Biochemist: The site offers exposed hydrophobic side chains on helices and loops, with polar and acidic groups among them. How does a binder cover the greasy parts without stranding the polar ones?

Structural biologist: That is the problem posed by this HTH gntR-type domain-containing protein from an Acidobacteriota bacterium. Every structure and verdict on binding here is a prediction from a modelled interface, not a measurement.

Biochemist: The target sequence is: MQFWFARASEVSIREQLVTQVILGILSDDLSPGQRLPSTRELARRFHLHPNTISAGYRQLERDKWVESLARH

The starting design, a 90-residue minibinder, is: NEEITDEEEEEILEEIEELLDQLDSDNPYVRQFKAAYRRHGASYVGVVALARILMAYIEEEDPPERTLDIEIQILTLILRIYLNRARRAQ

The two are predicted to dock like this:
Amino acid sequence: MQFWFARASEVSIREQLVTQVILGILSDDLSPGQRLPSTRELARRFHLHPNTISAGYRQLERDKWVESLARH
Amino acid sequence: NEEITDEEEEEILEEIEELLDQLDSDNPYVRQFKAAYRRHGASYVGVVALARILMAYIEEEDPPERTLDIEIQILTLILRIYLNRARRAQ
Repeated sequence: MQFWFARASEVSIREQLVTQVILGILSDDLSPGQRLPSTRELARRFHLHPNTISAGYRQLERDKWVESLARH
Repeated sequence: NEEITDEEEEEILEEIEELLDQLDSDNPYVRQFKAAYRRHGASYVGVVALARILMAYIEEEDPPERTLDIEIQILTLILRIYLNRARRAQ
């Protein structure tokens, strides 16, 4: 699954992340059981704050879109 | 996160139309994005089509920041409507 982020968007980075993961699931670009990048990996790759990524992942878990992440 | 009332849904649909009108239709991907929404709306097919058209645009041409911002806003709003409708239908 390929990620993208627009830093100058009115949509927060967290919401962009949440939206992209949900869309990936709906479009079958993200398989059940496929692992998402770690918070640290994604934050480093896109120069984002780790807290923003982890907040998005927690929202996805809370809303039952993804399983609990195995490793922190 | 929270449920959308019928009134709120109408307001969001109006906002989507306003955002669509701000898109410049000179680019084929922008034209495809607008056409897919007009044809499919907030259906499963519409949500997936819009996402795939935007991803292709990003991958092939790297859209201007303003265009990307508007299309992300539309996708976020249409997804919210789709999920609310899907939940209510169950």

Structural biologist: It meets the target with its third and fourth helices. We compare each candidate with the reference, the best design so far, which is initially this one.

Biochemist: Tell me what I72M does to predicted affinity.

Structural biologist: It leaves it about unchanged. In helix 4, Met72 packs against the target's Trp4, Val11 and Gln16, just as Ile72 does. The spot seems to accept either hydrophobic shape, and the reference keeps Ile72.

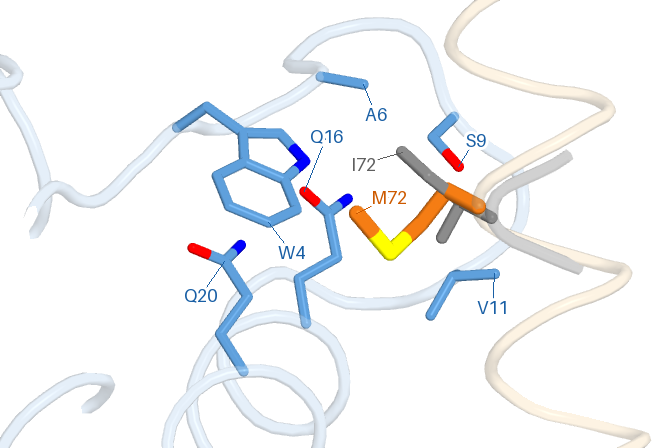
I72M near target Trp4, Val11 and Gln16, with the old side chain gray, the new one orange and target residues blue. These views use one predicted model apiece and draw its polar contacts as dashes; a bond that most other predictions lack is treated as absent in the text.

Biochemist: Does L79I make the modelled binder stickier?

Structural biologist: No, far less sticky. Leu79, in helix 4, rests on the target's helical Thr19, Ile22 and Leu23, whereas the variant has no reliable pose. Isoleucine branches closer to the backbone, which may spoil the fit.

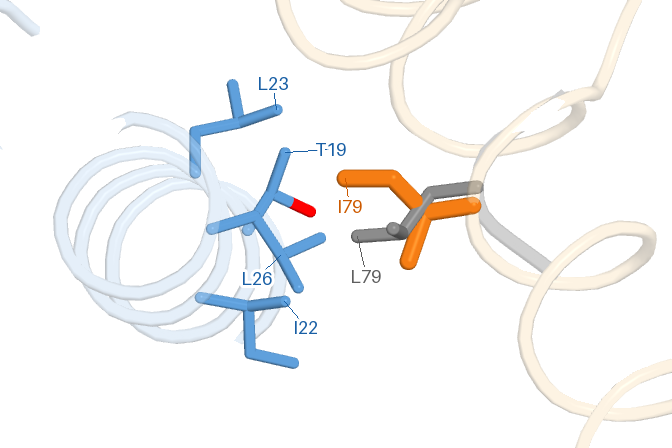
L79I with target Thr19, Ile22 and Leu23.

Biochemist: Is the D69Y candidate predicted to bind more tightly than the reference?

Structural biologist: No, much more weakly. Asp69, in helix 4, hydrogen-bonds to a target loop at Ser9 and the backbone of Glu10. With tyrosine, the complex cannot be modelled with confidence. A bulky ring probably cannot replace a compact carboxylate accepting those bonds.

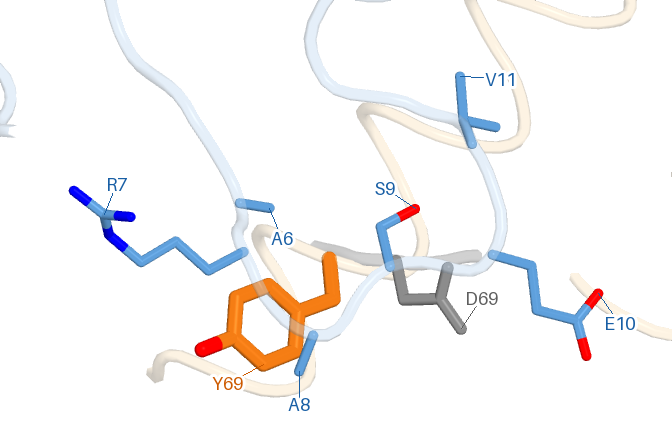
D69Y with target Ser9, Glu10 and Val11.

Biochemist: Would R52H be expected to bind weaker or stronger?

Structural biologist: Weaker, most likely. Arg52 reaches from helix 3 to hydrogen-bond with the backbone of target Ser27. Histidine only grazes Ser27 and Asp29, and binder Leu79 loses target Leu23. I infer that arginine's reach matters, and perhaps its charge.

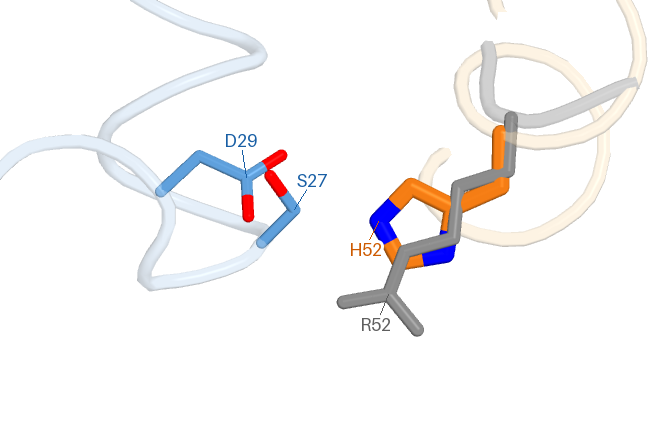
R52H with target Ser27 and Asp29.

Biochemist: Suppose someone swaps in Y82W. Is that an upgrade?

Structural biologist: No, a large predicted downgrade. Tyr82, in helix 4, just brushes target Leu26, and tryptophan leaves the pose uncertain. So light a contact doesn't explain the loss, though the larger ring may lack room.

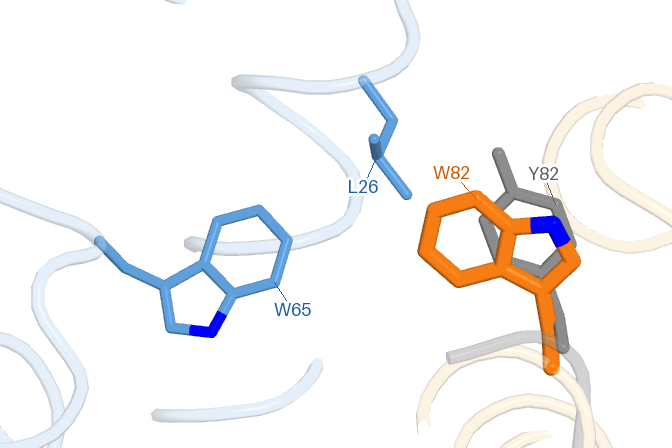
Y82W with target Leu26 and Trp65.

Biochemist: Tell me how L79F affects affinity.

Structural biologist: It lowers it sharply in the prediction. Leucine's fit against target Thr19, Ile22 and Leu23 again gives way to an unreliable pose. Isoleucine and phenylalanine are both hydrophobic, so this position appears to select for shape.

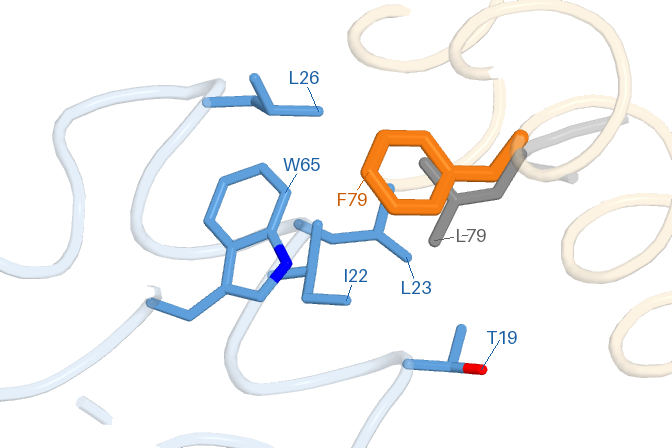
L79F, laid onto the reference pose, with target Thr19, Ile22 and Leu23.

Biochemist: Does Q73N make the binder stickier?

Structural biologist: No, it is predicted to be much less sticky. Gln73, in helix 4, lies against target Val11, and so does Asn73, so the contacts don't account for the drop. Asparagine is shorter and less comfortable in a helix, which could contribute.

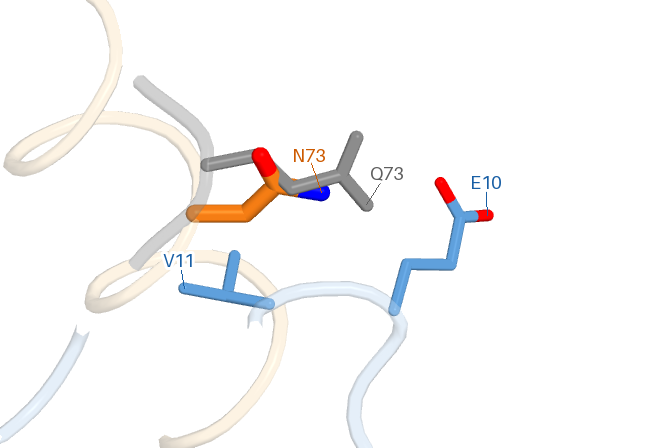
Q73N with target Glu10 and Val11.

Biochemist: Does Q73I bind more tightly than the reference?

Structural biologist: No, computed binding is far weaker. Glutamine touches target Val11, but the isoleucine candidate has no dependable placement. Both replacements are shorter and branch earlier, suggesting that glutamine's flexible reach is useful here.

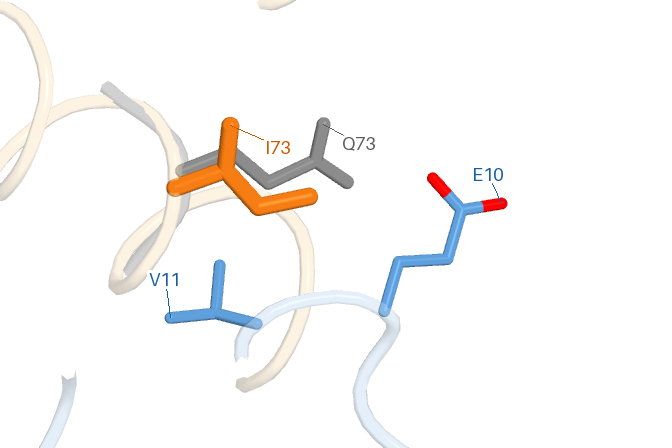
Q73I with target Glu10 and Val11.

Biochemist: Would T76W come out weaker or stronger?

Structural biologist: Much weaker, by prediction. Thr76, in helix 4, sits against target Glu15. Tryptophan keeps that contact and adds target Val11, while binder Val48 gains target Leu26. However, binder Leu79 loses target Leu23, so the bulk may disturb neighbouring packing.

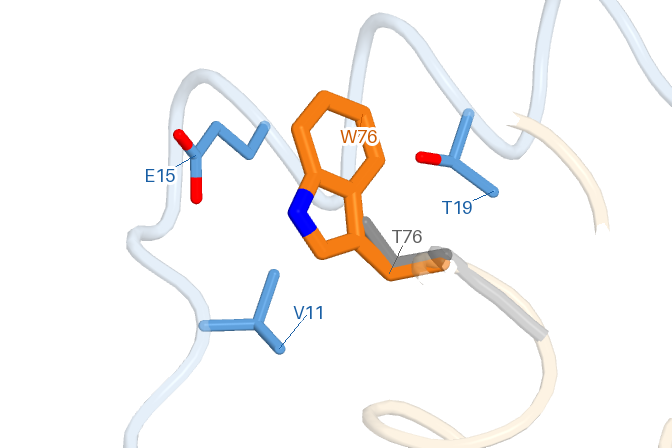
T76W with target Val11, Glu15 and Thr19.

Biochemist: Suppose we take N1L. Is that an upgrade?

Structural biologist: No, a downgrade in the model. Asn1, at the binder's loop-like tip, hardly meets target Asp63, whereas Leu1 hydrogen-bonds to it through its own backbone. That bond needs no leucine side chain, and the contacts leave the decline unexplained.

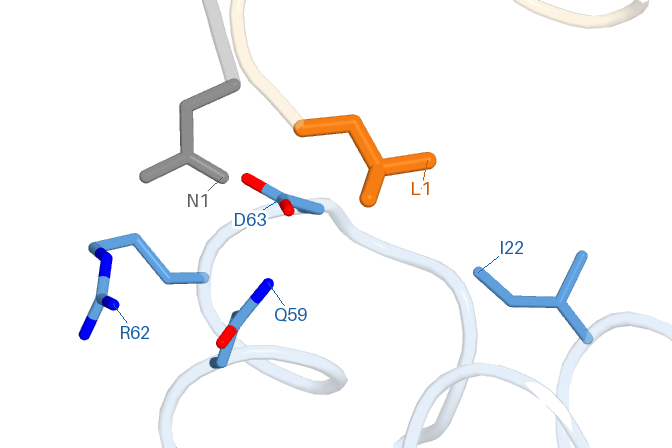
N1L with target Arg62 and Asp63.

Biochemist: Tell me what T76I does to affinity.

Structural biologist: The prediction falls steeply. Threonine packs on target Glu15, while isoleucine yields no trustworthy pose. Like tryptophan, it is larger and lacks the hydroxyl, so a small polar residue may better suit this acidic neighbour.

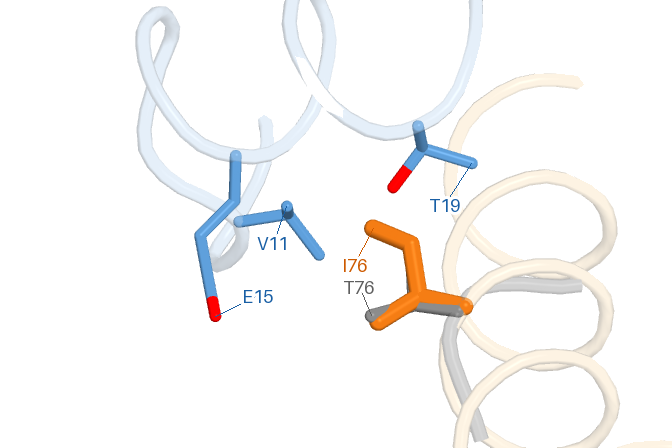
T76I with target Val11, Glu15 and Thr19.

Biochemist: Does L75W make it stickier?

Structural biologist: No, less sticky in the model. Leu75, in helix 4, contacts target Leu23. Tryptophan spreads onto target Thr19 and Gln20 too, but binder Ile72 loses target Gln16. The ring may win its extra surface by displacing a neighbour.

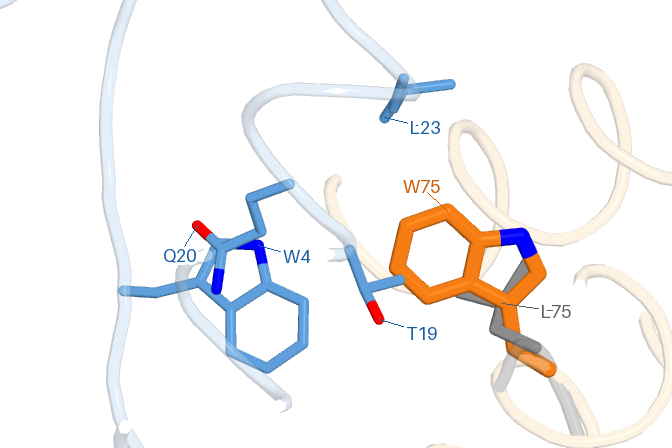
L75W with target Thr19, Gln20 and Leu23.

Biochemist: Does the I58L candidate bind more tightly?

Structural biologist: No, predicted binding is weaker. Either residue packs from helix 3 onto target Trp4, and binder Val48 gains target Leu26. But the binder's Leu68 leaves target Ala6, its Ile72 leaves Val11, and its Asp69 loses the bond to the Glu10 backbone. The altered shape seems to loosen the hold on that loop.

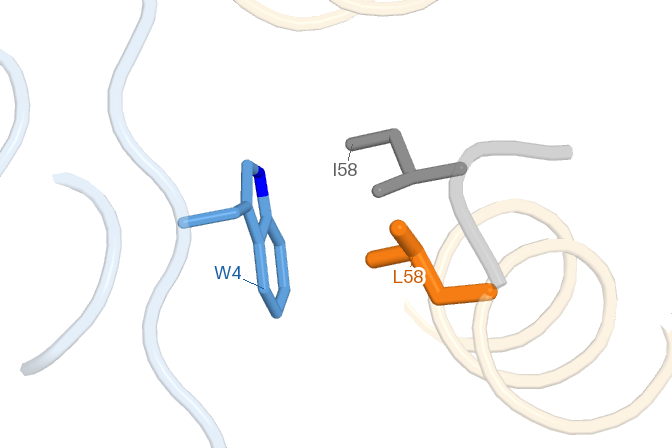
I58L with target Trp4.

Biochemist: Would L68M bind weaker or stronger?

Structural biologist: Stronger, the model suggests. In helix 4, Leu68 touches target Ala6, whereas Met68 packs on target Trp4. Methionine's flexible, polarizable side chain suits an aromatic ring, which plausibly explains the gain. This candidate becomes the reference.

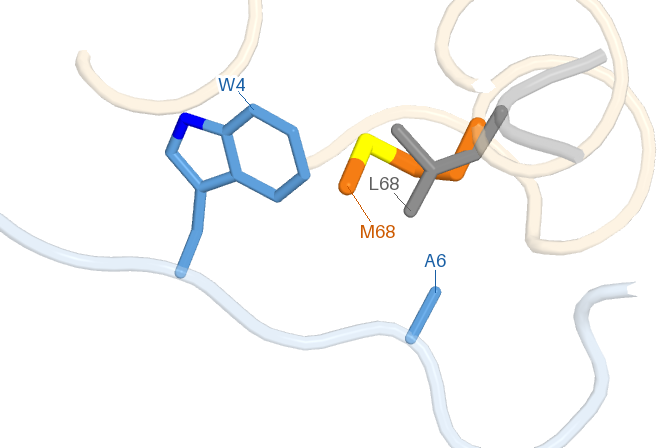
L68M with target Trp4 and Ala6.

Biochemist: Suppose I58V goes in on top of that. Is it an upgrade?

Structural biologist: No, a predicted downgrade. Valine still meets target Trp4, but binder Met55 loses target Gln2. With leucine also worse, isoleucine's particular size and branching seem to support the surrounding contacts. The reference keeps Ile58.

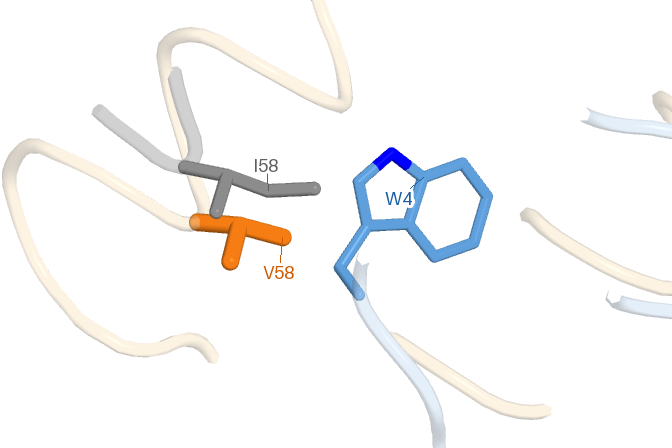
I58V with target Trp4.

Biochemist: Tell me what Y44R does to affinity.

Structural biologist: It raises the predicted affinity. In helix 3, arginine packs on target Leu26 and hydrogen-bonds to its backbone, as tyrosine does. Elsewhere, binder Val47 gains target Leu23, and binder Thr76 gains target Val11 and Thr19. Arginine's flexible chain may let the helices settle closer. This mutation joins the reference.

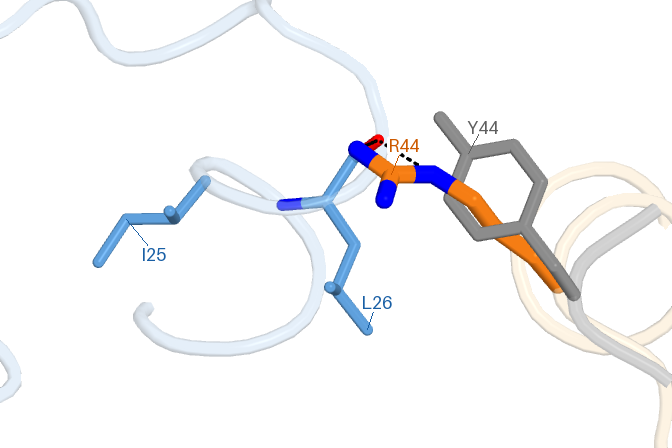
Y44R with target Ile25 and Leu26.

Biochemist: Which design is best overall?

Structural biologist: Y44R/L68M, which has a confidently modelled interface and is predicted to bind far better than the start.

Its sequence is: NEEITDEEEEEILEEIEELLDQLDSDNPYVRQFKAAYRRHGASRVGVVALARILMAYIEEEDPPERTMDIEIQILTLILRIYLNRARRAQ

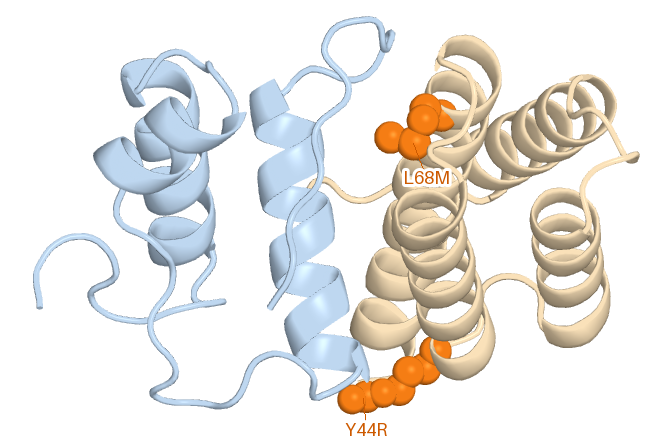
The final complex, with the target pale blue, the binder pale orange and the changed side chains as orange spheres.

Biochemist: So what does this target want from a binder?

Structural biologist: The predictions favor closely fitted hydrophobic side chains over two patches. Around target Trp4, the binder uses Leu54, Met55, Ile58, Met68 and Ile72, with methionine also tolerated at 72. Along the target helix bearing Thr19, Ile22, Leu23 and Leu26, it uses Val47, Val48, Ala51, Leu79, Tyr82 and Leu83. Position 79 prefers leucine to the alternatives tried, as does 75.

They also favor polar anchors. Binder Arg44 and Arg52 hydrogen-bond to the backbone of target Leu26 and Ser27, respectively, and in the final model Arg52 forms a salt bridge with target Asp29. Binder Asp69 holds the loop at target Ser9 and Glu10, despite the nearby like charge. Position 73 does best with long, flexible glutamine, and 76 with small, polar threonine.

They disfavor added aromatic bulk at binder positions 69, 75, 76, 79 and 82, shorter side chains at 52 and 73, and even conservative swaps at 58 and 79. An extra contact is no guarantee of better predicted binding, especially when a neighbour loses its own.